The target was a bacterial CENP-V/GFA domain-containing protein, or possibly one domain of it: MRTGKIIDIHCRCGYKLFRYFKAGKGRLLKCLISRLTDDFVGLTGAETFSRPMCPQCGKELGIIMMIHGEPALKLNQGTIESIRL

The starting design was a 72-residue minibinder: LSANVIRVFRLQGMAMIVMEESDSKAAKAEARRLENEAHRIYSSLSDDEKEQLEDFEDDHDDNRIEIVRALQ

Computed backbone of the complex, before any changes:
């Protein structure tokens, strides 16, 4: 359950967005900013409810929300294609 | 599953639903209110309850909105 894996997350356009420590099974719906191991978008310090965009294609990646007092990116499933598994 | 654990999960899911539907100042204010209330309850949880919540979230991340609607 909490064995966790490092995964690479890409935009549908192919741009490598960030690398993330995923603790659970199932589909990736959100990323805690504290669990990012690489951040090619610049999510650190993003404002709550901002909507980060892919640096390459400009598509909206999701929305920053507070989860248990921590910022997280709630992913727009239509923009994220290449979640490894 | 503790009632407070369910309440945190539900409030966070409600904030997600609000922000799915609108980007208005009013929607952001409502989502912030829901997030703040969820965090207040989360902070009162015991260590066991926090673990229950993490396990429940791990098991149900991909259908939270459906579960939140069922818990209403």

The site combined exposed hydrophobic side chains, the target's Phe49, Ile63, Met65, Met66 and Ile67, with a loop bearing His68 and several positive residues, including Arg2, Lys30, Arg51 and Lys74. The binder's first two helices covered the hydrophobic surface, its third reached the target's His68 and Arg2, and its acidic side chains met the positive charges. Every structure and binding outcome described here was computed rather than measured.

Each candidate was made from the baseline, the best design so far, and compared with it.

## Candidate 1

When we introduced Glu20 to Arg, Arg32 to His and Asp58 to Pro, what we saw was looser predicted binding. The binder's Glu20 and Asp58 had formed salt bridges with the target's Lys74 and Arg2. Both bridges vanished and the pose shifted, although His32 still lay against target Phe49. Losing two acids beside a positive surface probably hurt, and proline may also have strained helix 3.

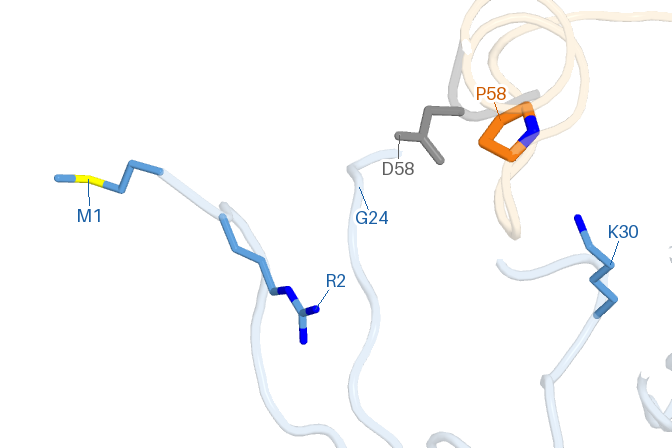
Asp58 to Pro near target Arg2, Gly24 and Lys30, with the old side chain in gray, the new one in orange and target residues in blue. Each close-up shows one of several predicted models, with close polar atoms joined by dashes; the discussion ignores those that don't recur across predictions.

## Candidate 2

Given Met16 to Glu and Asn63 to Glu, predicted binding rose. In helix 1, Met16 had rested against the target's Met65 and Lys74. Glutamate kept both contacts and added salt bridges to target Lys30 and Lys74, while the binder's Glu63, in a loop, made no lasting contact. An acid able to reach two lysines was the likelier source of the gain, though neither change was tested alone. Both entered the baseline.

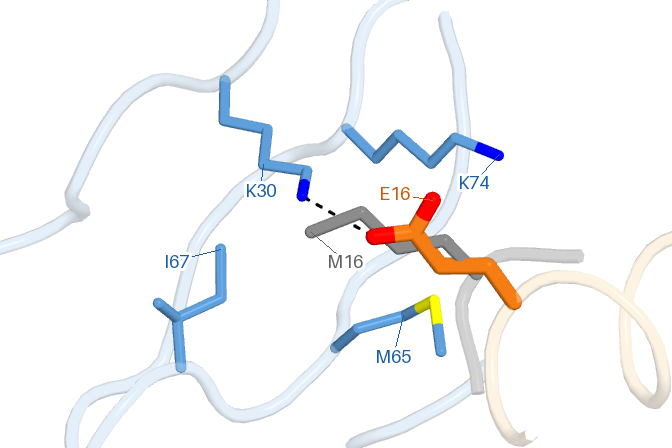
Met16 to Glu among target Lys30, Met65, Ile67 and Lys74.

## Candidate 3

When Gln12 to Asp and Gln52 to Asp were applied, predicted binding went down sharply. Gln12, in helix 1, had hydrogen-bonded to the backbone of target Met66, whereas Gln52, in helix 3, had no regular partner on the target. The candidate could not be placed reliably, so there were no new contacts to explain the result.

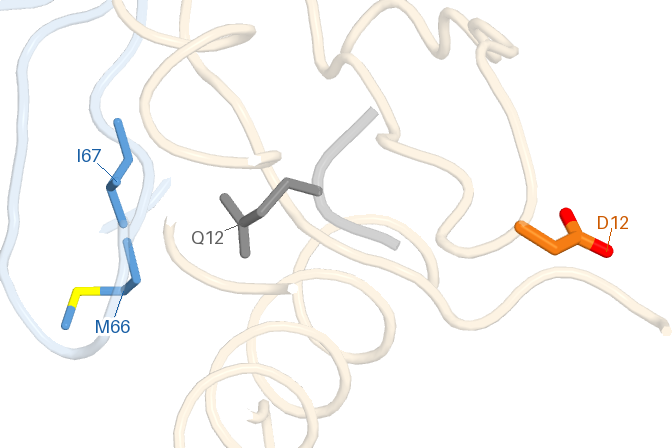
Gln12 to Asp, laid onto the baseline's pose beside target Met66 and Ile67.

## Candidate 4

Introducing Gln12 to Trp and Arg32 to Lys gave much looser modelled binding. Trp12 kept the hydrogen bond to target Met66 and leaned on the neighbouring Ile67, and Lys32 still met target Phe49. However, the binder shifted, and its Glu16 lost the salt bridge to target Lys30. Making room for the large indole ring may have disturbed the wider fit.

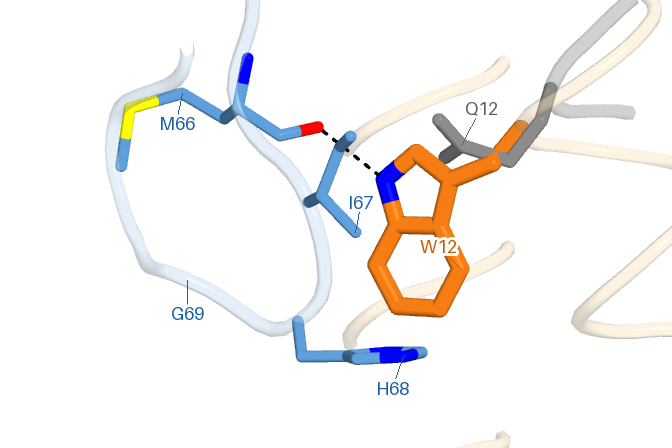
Gln12 to Trp beside target Met66, Ile67, His68 and Gly69.

## Candidate 5

Predicted binding, given Glu16 to Tyr and Asp23 to Tyr, dropped steeply. Both rings found surfaces to lie on: Tyr16 on the target's Met65, Ile67 and Lys74, and Tyr23 on its Arg51 and Ile63. But the acids' salt bridges to target Lys30, Lys74 and Arg51 were gone. The added packing apparently could not replace charge pairing.

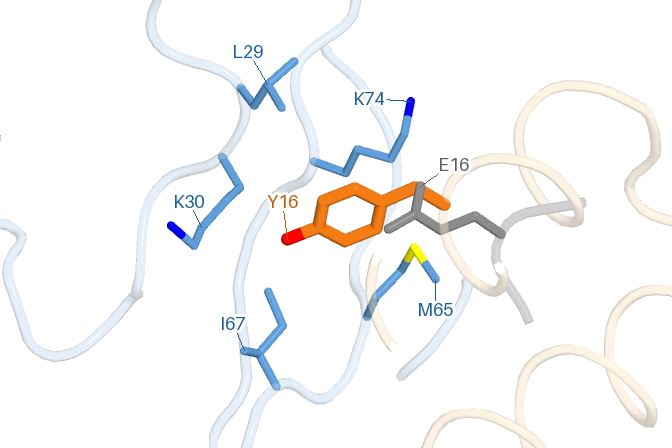
Glu16 to Tyr among target Lys30, Met65, Ile67 and Lys74.

## Candidate 6

With Met19 to His, Ala31 to Lys and Asp62 to Val applied, computed binding went far down. The binder's Met19 and Ala31 had both pressed against target Phe49, with Met19 also reaching target Ile63, while Asp62 had only grazed target Leu29. No dependable pose emerged. Polar or charged groups plausibly suited the hydrophobic patch poorly, but the three effects could not be separated.

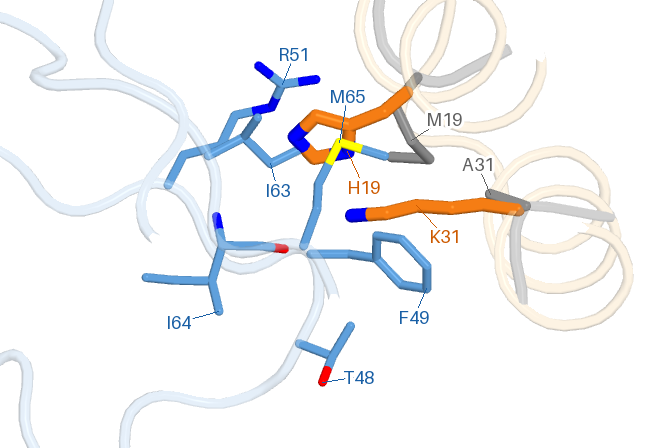
Met19 to His and Ala31 to Lys, laid onto the baseline's pose near target Phe49, Arg51 and Ile63.

## Candidate 7

When we introduced Gln12 to Asp, Glu35 to Gln and His39 to Tyr, the prediction was looser binding. In helix 2, Gln35 kept the hydrogen bond to the backbone of target Met66 but left target Phe49, and Tyr39 took over the histidine's contacts. Asp12 exchanged its predecessor's hydrogen bond for packing on target Ile67. Elsewhere, the binder's Glu16 lost its bridge to target Lys30 while Asp58 gained one to target Arg35, a mixed picture with no clear single cause.

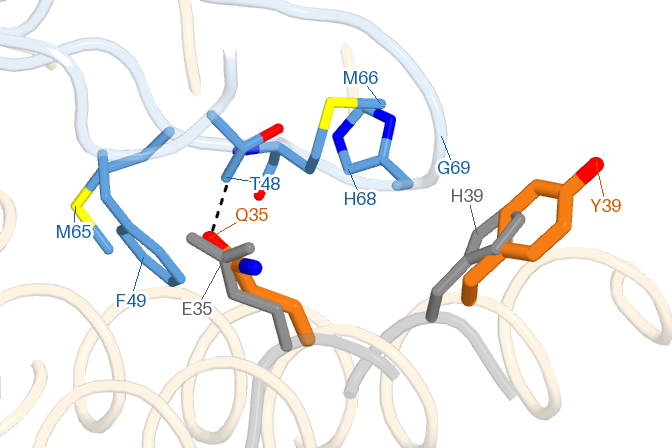
Glu35 to Gln and His39 to Tyr near target Phe49, Met66, His68 and Gly69.

## Candidate 8

Given Glu16 to Gly and Arg32 to Ser, modelled binding dropped. Ser32 still touched target Phe49, but glycine had no side chain with which to reach the charges of target Lys30 and Lys74. Those lost salt bridges were the likeliest cause, perhaps along with glycine's tendency to destabilize a helix.

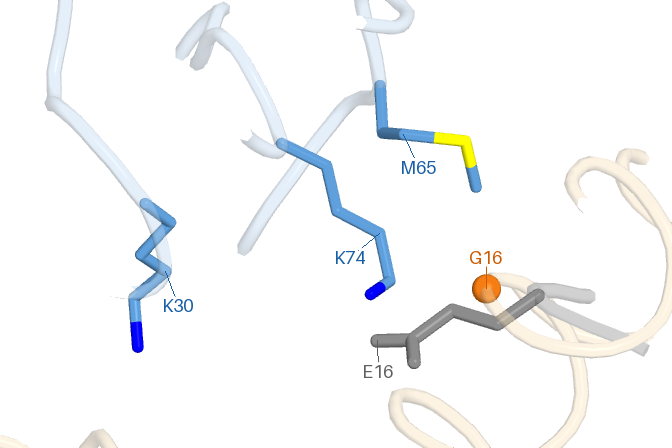
Glu16 to Gly facing target Lys30, Met65 and Lys74.

## Candidate 9

When Glu20 to Leu, Lys28 to Phe and Asp62 to Ser were applied, predicted binding went down by a wide margin. Phe28 sat on target Phe49 as the lysine had, and Ser62 made only glancing contacts. Leu20 gave up the salt bridge to target Lys74, and the binder's Glu16 and Asp23 also lost theirs to target Lys30 and Arg51. The damage seemed to spread to charge pairs beyond the changed positions.

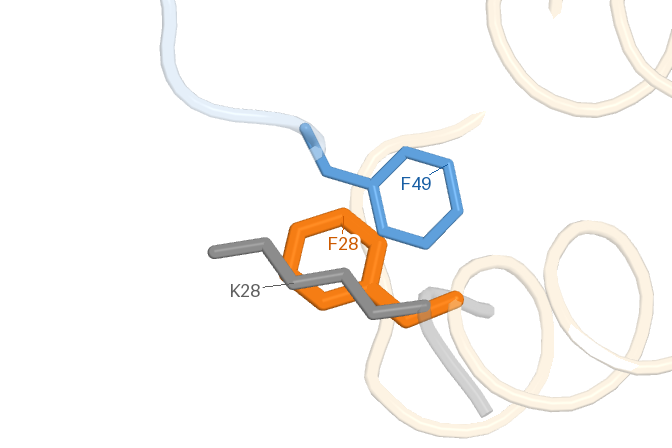
Lys28 to Phe beside target Phe49.

## Candidate 10

Introducing Glu16 to Trp and Glu35 to Tyr led to looser computed binding. Trp16 covered the target's Lys30, Met65, Ile67 and Lys74 but could form no salt bridge. Tyr35 lay against target Thr48, Phe49 and Met66 without the former backbone hydrogen bond. As in candidate 5, aromatic bulk appeared to be a poor exchange for specific polar bonds.

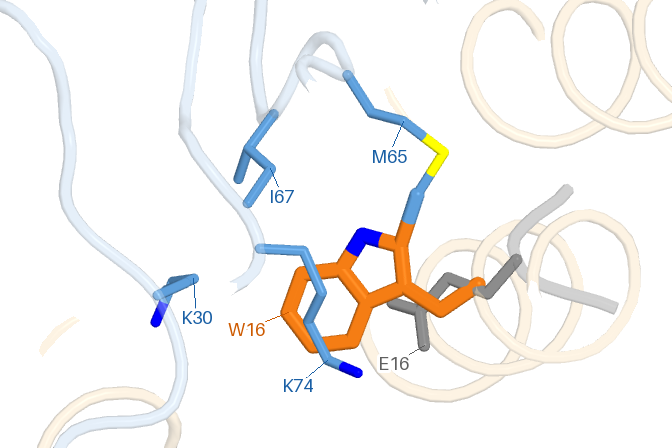
Glu16 to Trp among target Lys30, Met65, Ile67 and Lys74.

## Candidate 11

Predicted binding, given His39 to Tyr and Glu54 to Tyr, rose. Tyr39 rested on the target's His68 and Gly69, just as histidine had. In helix 3, Glu54 had held no stable contact in the baseline, and Tyr54 just brushed target His68. The two rings may have enclosed that loop more fully, though such small differences in contact did not clearly explain the gain. Both changes were carried forward.

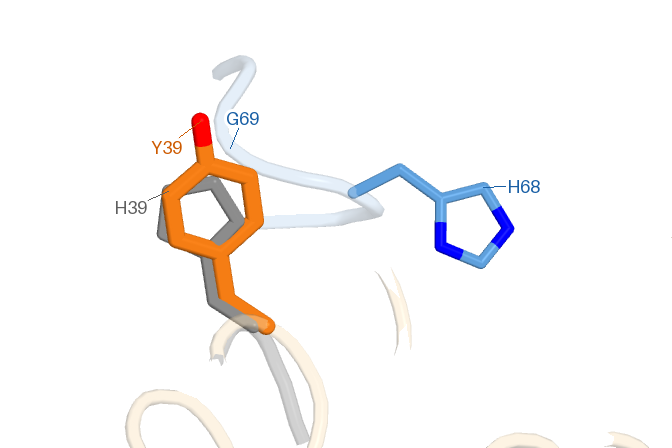
His39 to Tyr beside target His68 and Gly69.

## Candidate 12

With Gln12 to Asp and Glu35 to Gln applied, modelled binding went down. Gln12 had only skimmed the target in this baseline, whereas Asp12 lay against target Ile67 and hydrogen-bonded to the backbone of target His68. Gln35 held on to target Met66 but not Phe49. The binder also lost Glu16's bridge to target Lys74 and Met19's backbone hydrogen bond to target Arg51, so scattered losses may have outweighed a local gain.

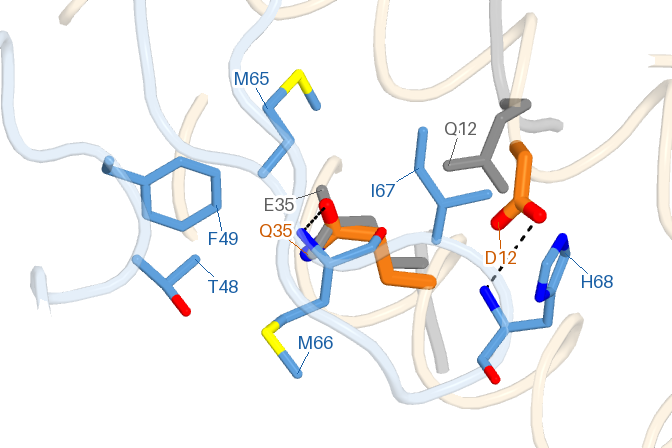
Glu35 to Gln and Gln12 to Asp near target Phe49, Met66, Ile67 and His68.

## Candidate 13

When we introduced Asp58 to Glu and Arg64 to His, we saw looser predicted binding. Glu58, like the aspartate, hardly reached target Lys25 and Gly26. In helix 4, Arg64 had placed a positive charge near target Lys30, and histidine replaced that apparent repulsion with a hydrogen bond. This looked favorable, so the contacts did not explain the outcome.

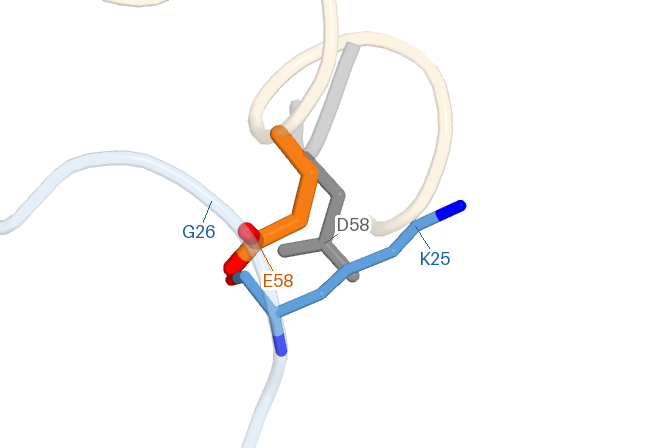
Asp58 to Glu near target Lys25 and Gly26.

## Candidate 14

Given Val5 to Ala, Glu35 to Gln and Gln52 to Asp, computed binding dropped sharply. Binder positions 5 and 52 had no persistent target contact before or after, and Gln35 preserved the glutamate's interactions. The binder's Glu16 lost its bridge to target Lys74, while Tyr54 and Glu57 gained packing on target His68. These modest differences left the size of the drop unexplained.

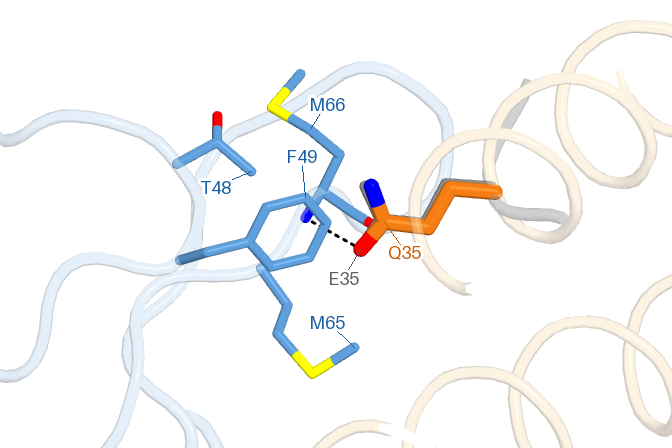
Glu35 to Gln near target Thr48, Phe49, Met65 and Met66.

## Candidate 15

When Arg64 to Ala and Ile65 to Glu were applied to the binder, predicted binding went down. Alanine removed the like charge near target Lys30, and Glu65 found no partner where isoleucine had lightly touched target Lys74. The binder's Glu16 also lost its bridge to Lys74. Replacing Arg64 had again brought no net benefit, although the accompanying change could have masked one each time.

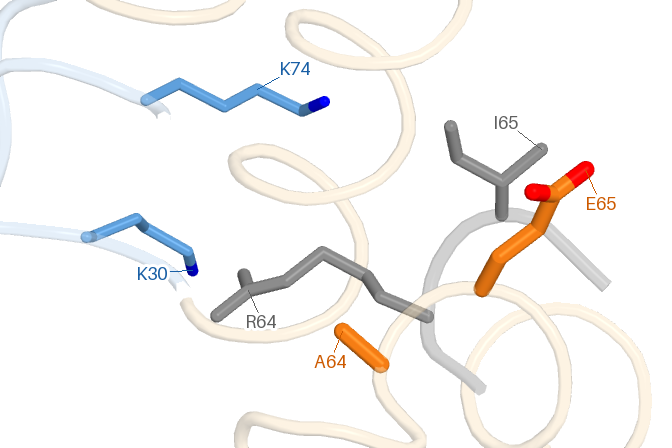
Ile65 to Glu and Arg64 to Ala near target Lys30 and Lys74.

## Candidate 16

Introducing Met14 to Arg, Glu35 to Gln and Gln52 to Asp gave looser modelled binding. Neither the old nor the new residues at binder positions 14 and 52 consistently engaged the target, and Gln35 kept the contacts with target Phe49 and Met66. The bridge from Glu16 to target Lys74 disappeared again, but the contacts did not show which change mattered.

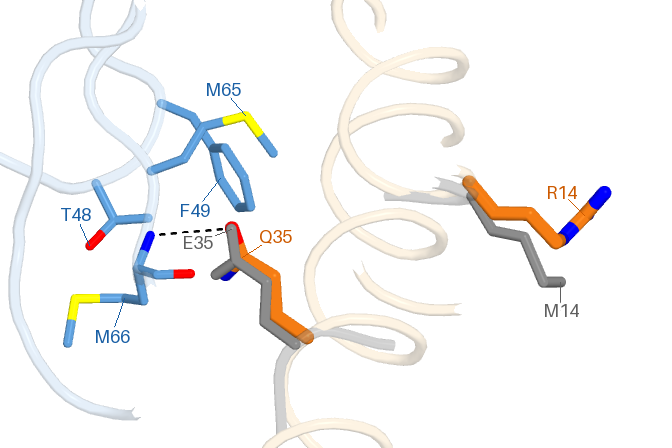
Glu35 to Gln and Met14 to Arg, shown with target Thr48, Phe49, Met65 and Met66.

## Candidate 17

Predicted binding, given Gln12 to Ala and Met19 to Trp, fell steeply. Gln12 had made only faint contacts, but Met19 had fitted against target Phe49 and Ile63. As with histidine at position 19, no trustworthy pose was found. A flexible methionine may have suited this spot better than a rigid ring, though neither replacement was tested alone.

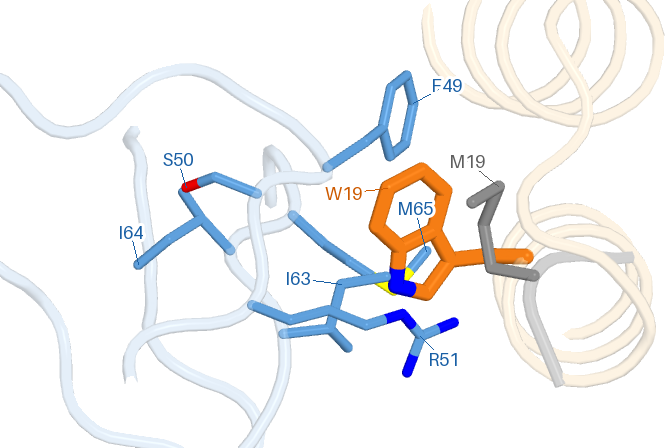
Met19 to Trp, laid onto the baseline's pose near target Phe49, Arg51, Ile63 and Met65.

## Candidate 18

With Tyr39 to Ser and Asp61 to Ser applied, computed binding went down greatly. Ser39 scarcely reached the target's His68 and Gly69, which tyrosine had covered, and the binder's Leu53 also came away from His68. In the loop after helix 3, Ser61 stayed against target Leu29 but lacked the aspartate's salt bridge to target Lys30. Both the lost ring and the lost charge could have contributed.

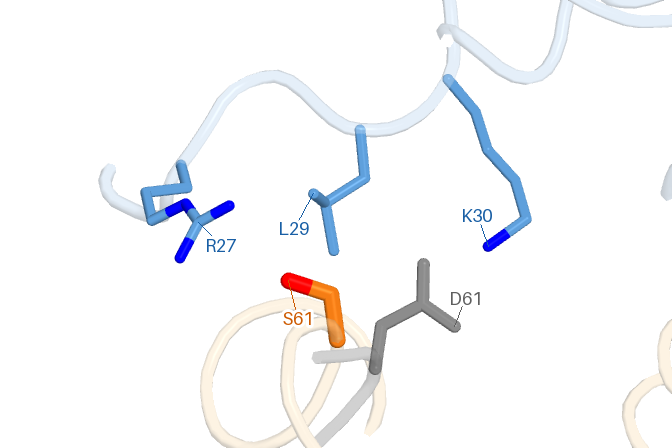
Asp61 to Ser near target Arg27, Leu29 and Lys30.

## Candidate 19

When we introduced Gln12 to Asp, Glu35 to Gln and Gln52 to Asp, what we saw was tighter predicted binding. Asp12 replaced faint contacts with packing on target Ile67 and a hydrogen bond to the backbone of target His68. Gln35 retained the contacts with target Phe49 and Met66, and Tyr54 settled against target Arg2 and His68. The binder's Met19 moved from target Ile63 to Met65 and lost its hydrogen bond to target Arg51. All three changes were kept.

Only Asp52 distinguished this design from candidate 12, so it tipped the balance here, presumably indirectly, since it made no lasting target contact. Yet it had also been present in candidates 3, 14 and 16, which all fell behind their baselines. Its value apparently depended on the other residues present.

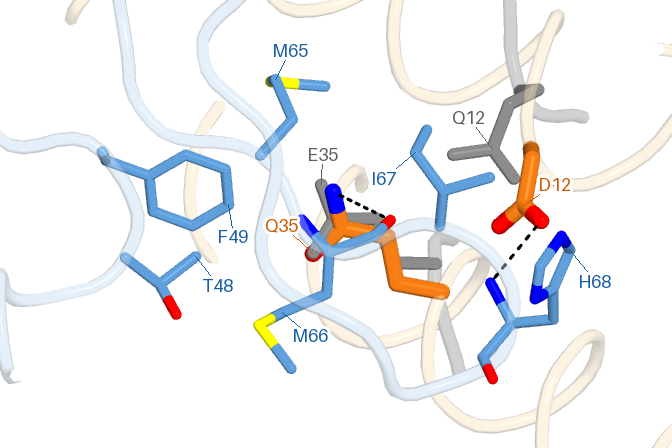
Glu35 to Gln and Gln12 to Asp beside target Phe49, Met66, Ile67 and His68.

## The resulting design

Candidate 19 was the best design overall: LSANVIRVFRLDGMAEIVMEESDSKAAKAEARRLQNEAYRIYSSLSDDEKEDLYDFEDDHDDERIEIVRALQ

It carried Gln12 to Asp, Met16 to Glu, Glu35 to Gln, His39 to Tyr, Gln52 to Asp, Glu54 to Tyr and Asn63 to Glu. Its predicted binding was far better than the starting design's, and its interface was modelled with confidence.

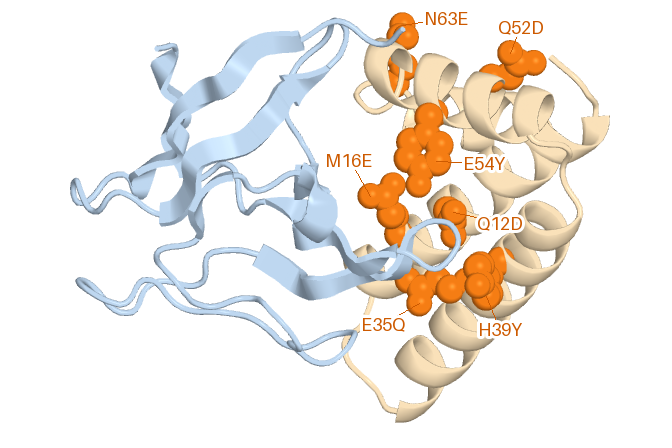
The whole final complex, with the target in pale blue, the binder in pale orange and the side chains that differ from the start as orange spheres.

## What the predictions favored

The predictions favored acids facing the target's positive residues. In the final design, binder Glu16 and Asp61 paired with target Lys30, Glu20 with target Lys74, Asp23 with target Arg51, and Asp58 with target Arg2 and Arg35. Position 16 gave the most consistent pattern, as designs with glutamate there outperformed those with methionine, tyrosine, tryptophan or glycine, although other changes always came along.

On the hydrophobic patch, they favored a flexible, nonpolar Met19, with the binder's Lys28, Ala31 and Arg32 gathered around target Phe49. Position 35 was best served by a side chain that could hydrogen-bond to the backbone of target Met66. Around target His68, the preferred arrangement was a cover of binder Tyr39, Tyr42, Tyr54, Val8 and Leu53, with hydrogen bonds from Asp12 and Glu57. Asp12, Gln35 and Asp52 improved a baseline only when all three came together.

The predictions argued against trading salt-bridging acids for aromatic, hydrophobic or positive residues. They also disfavored designs with a ring at position 19, lysine at 31, tryptophan at 12, serines at 39 and 61, or glycine or proline within the contacting helices. Because these changes were all tried in combinations, they marked things to avoid without proving the cost of any one alone.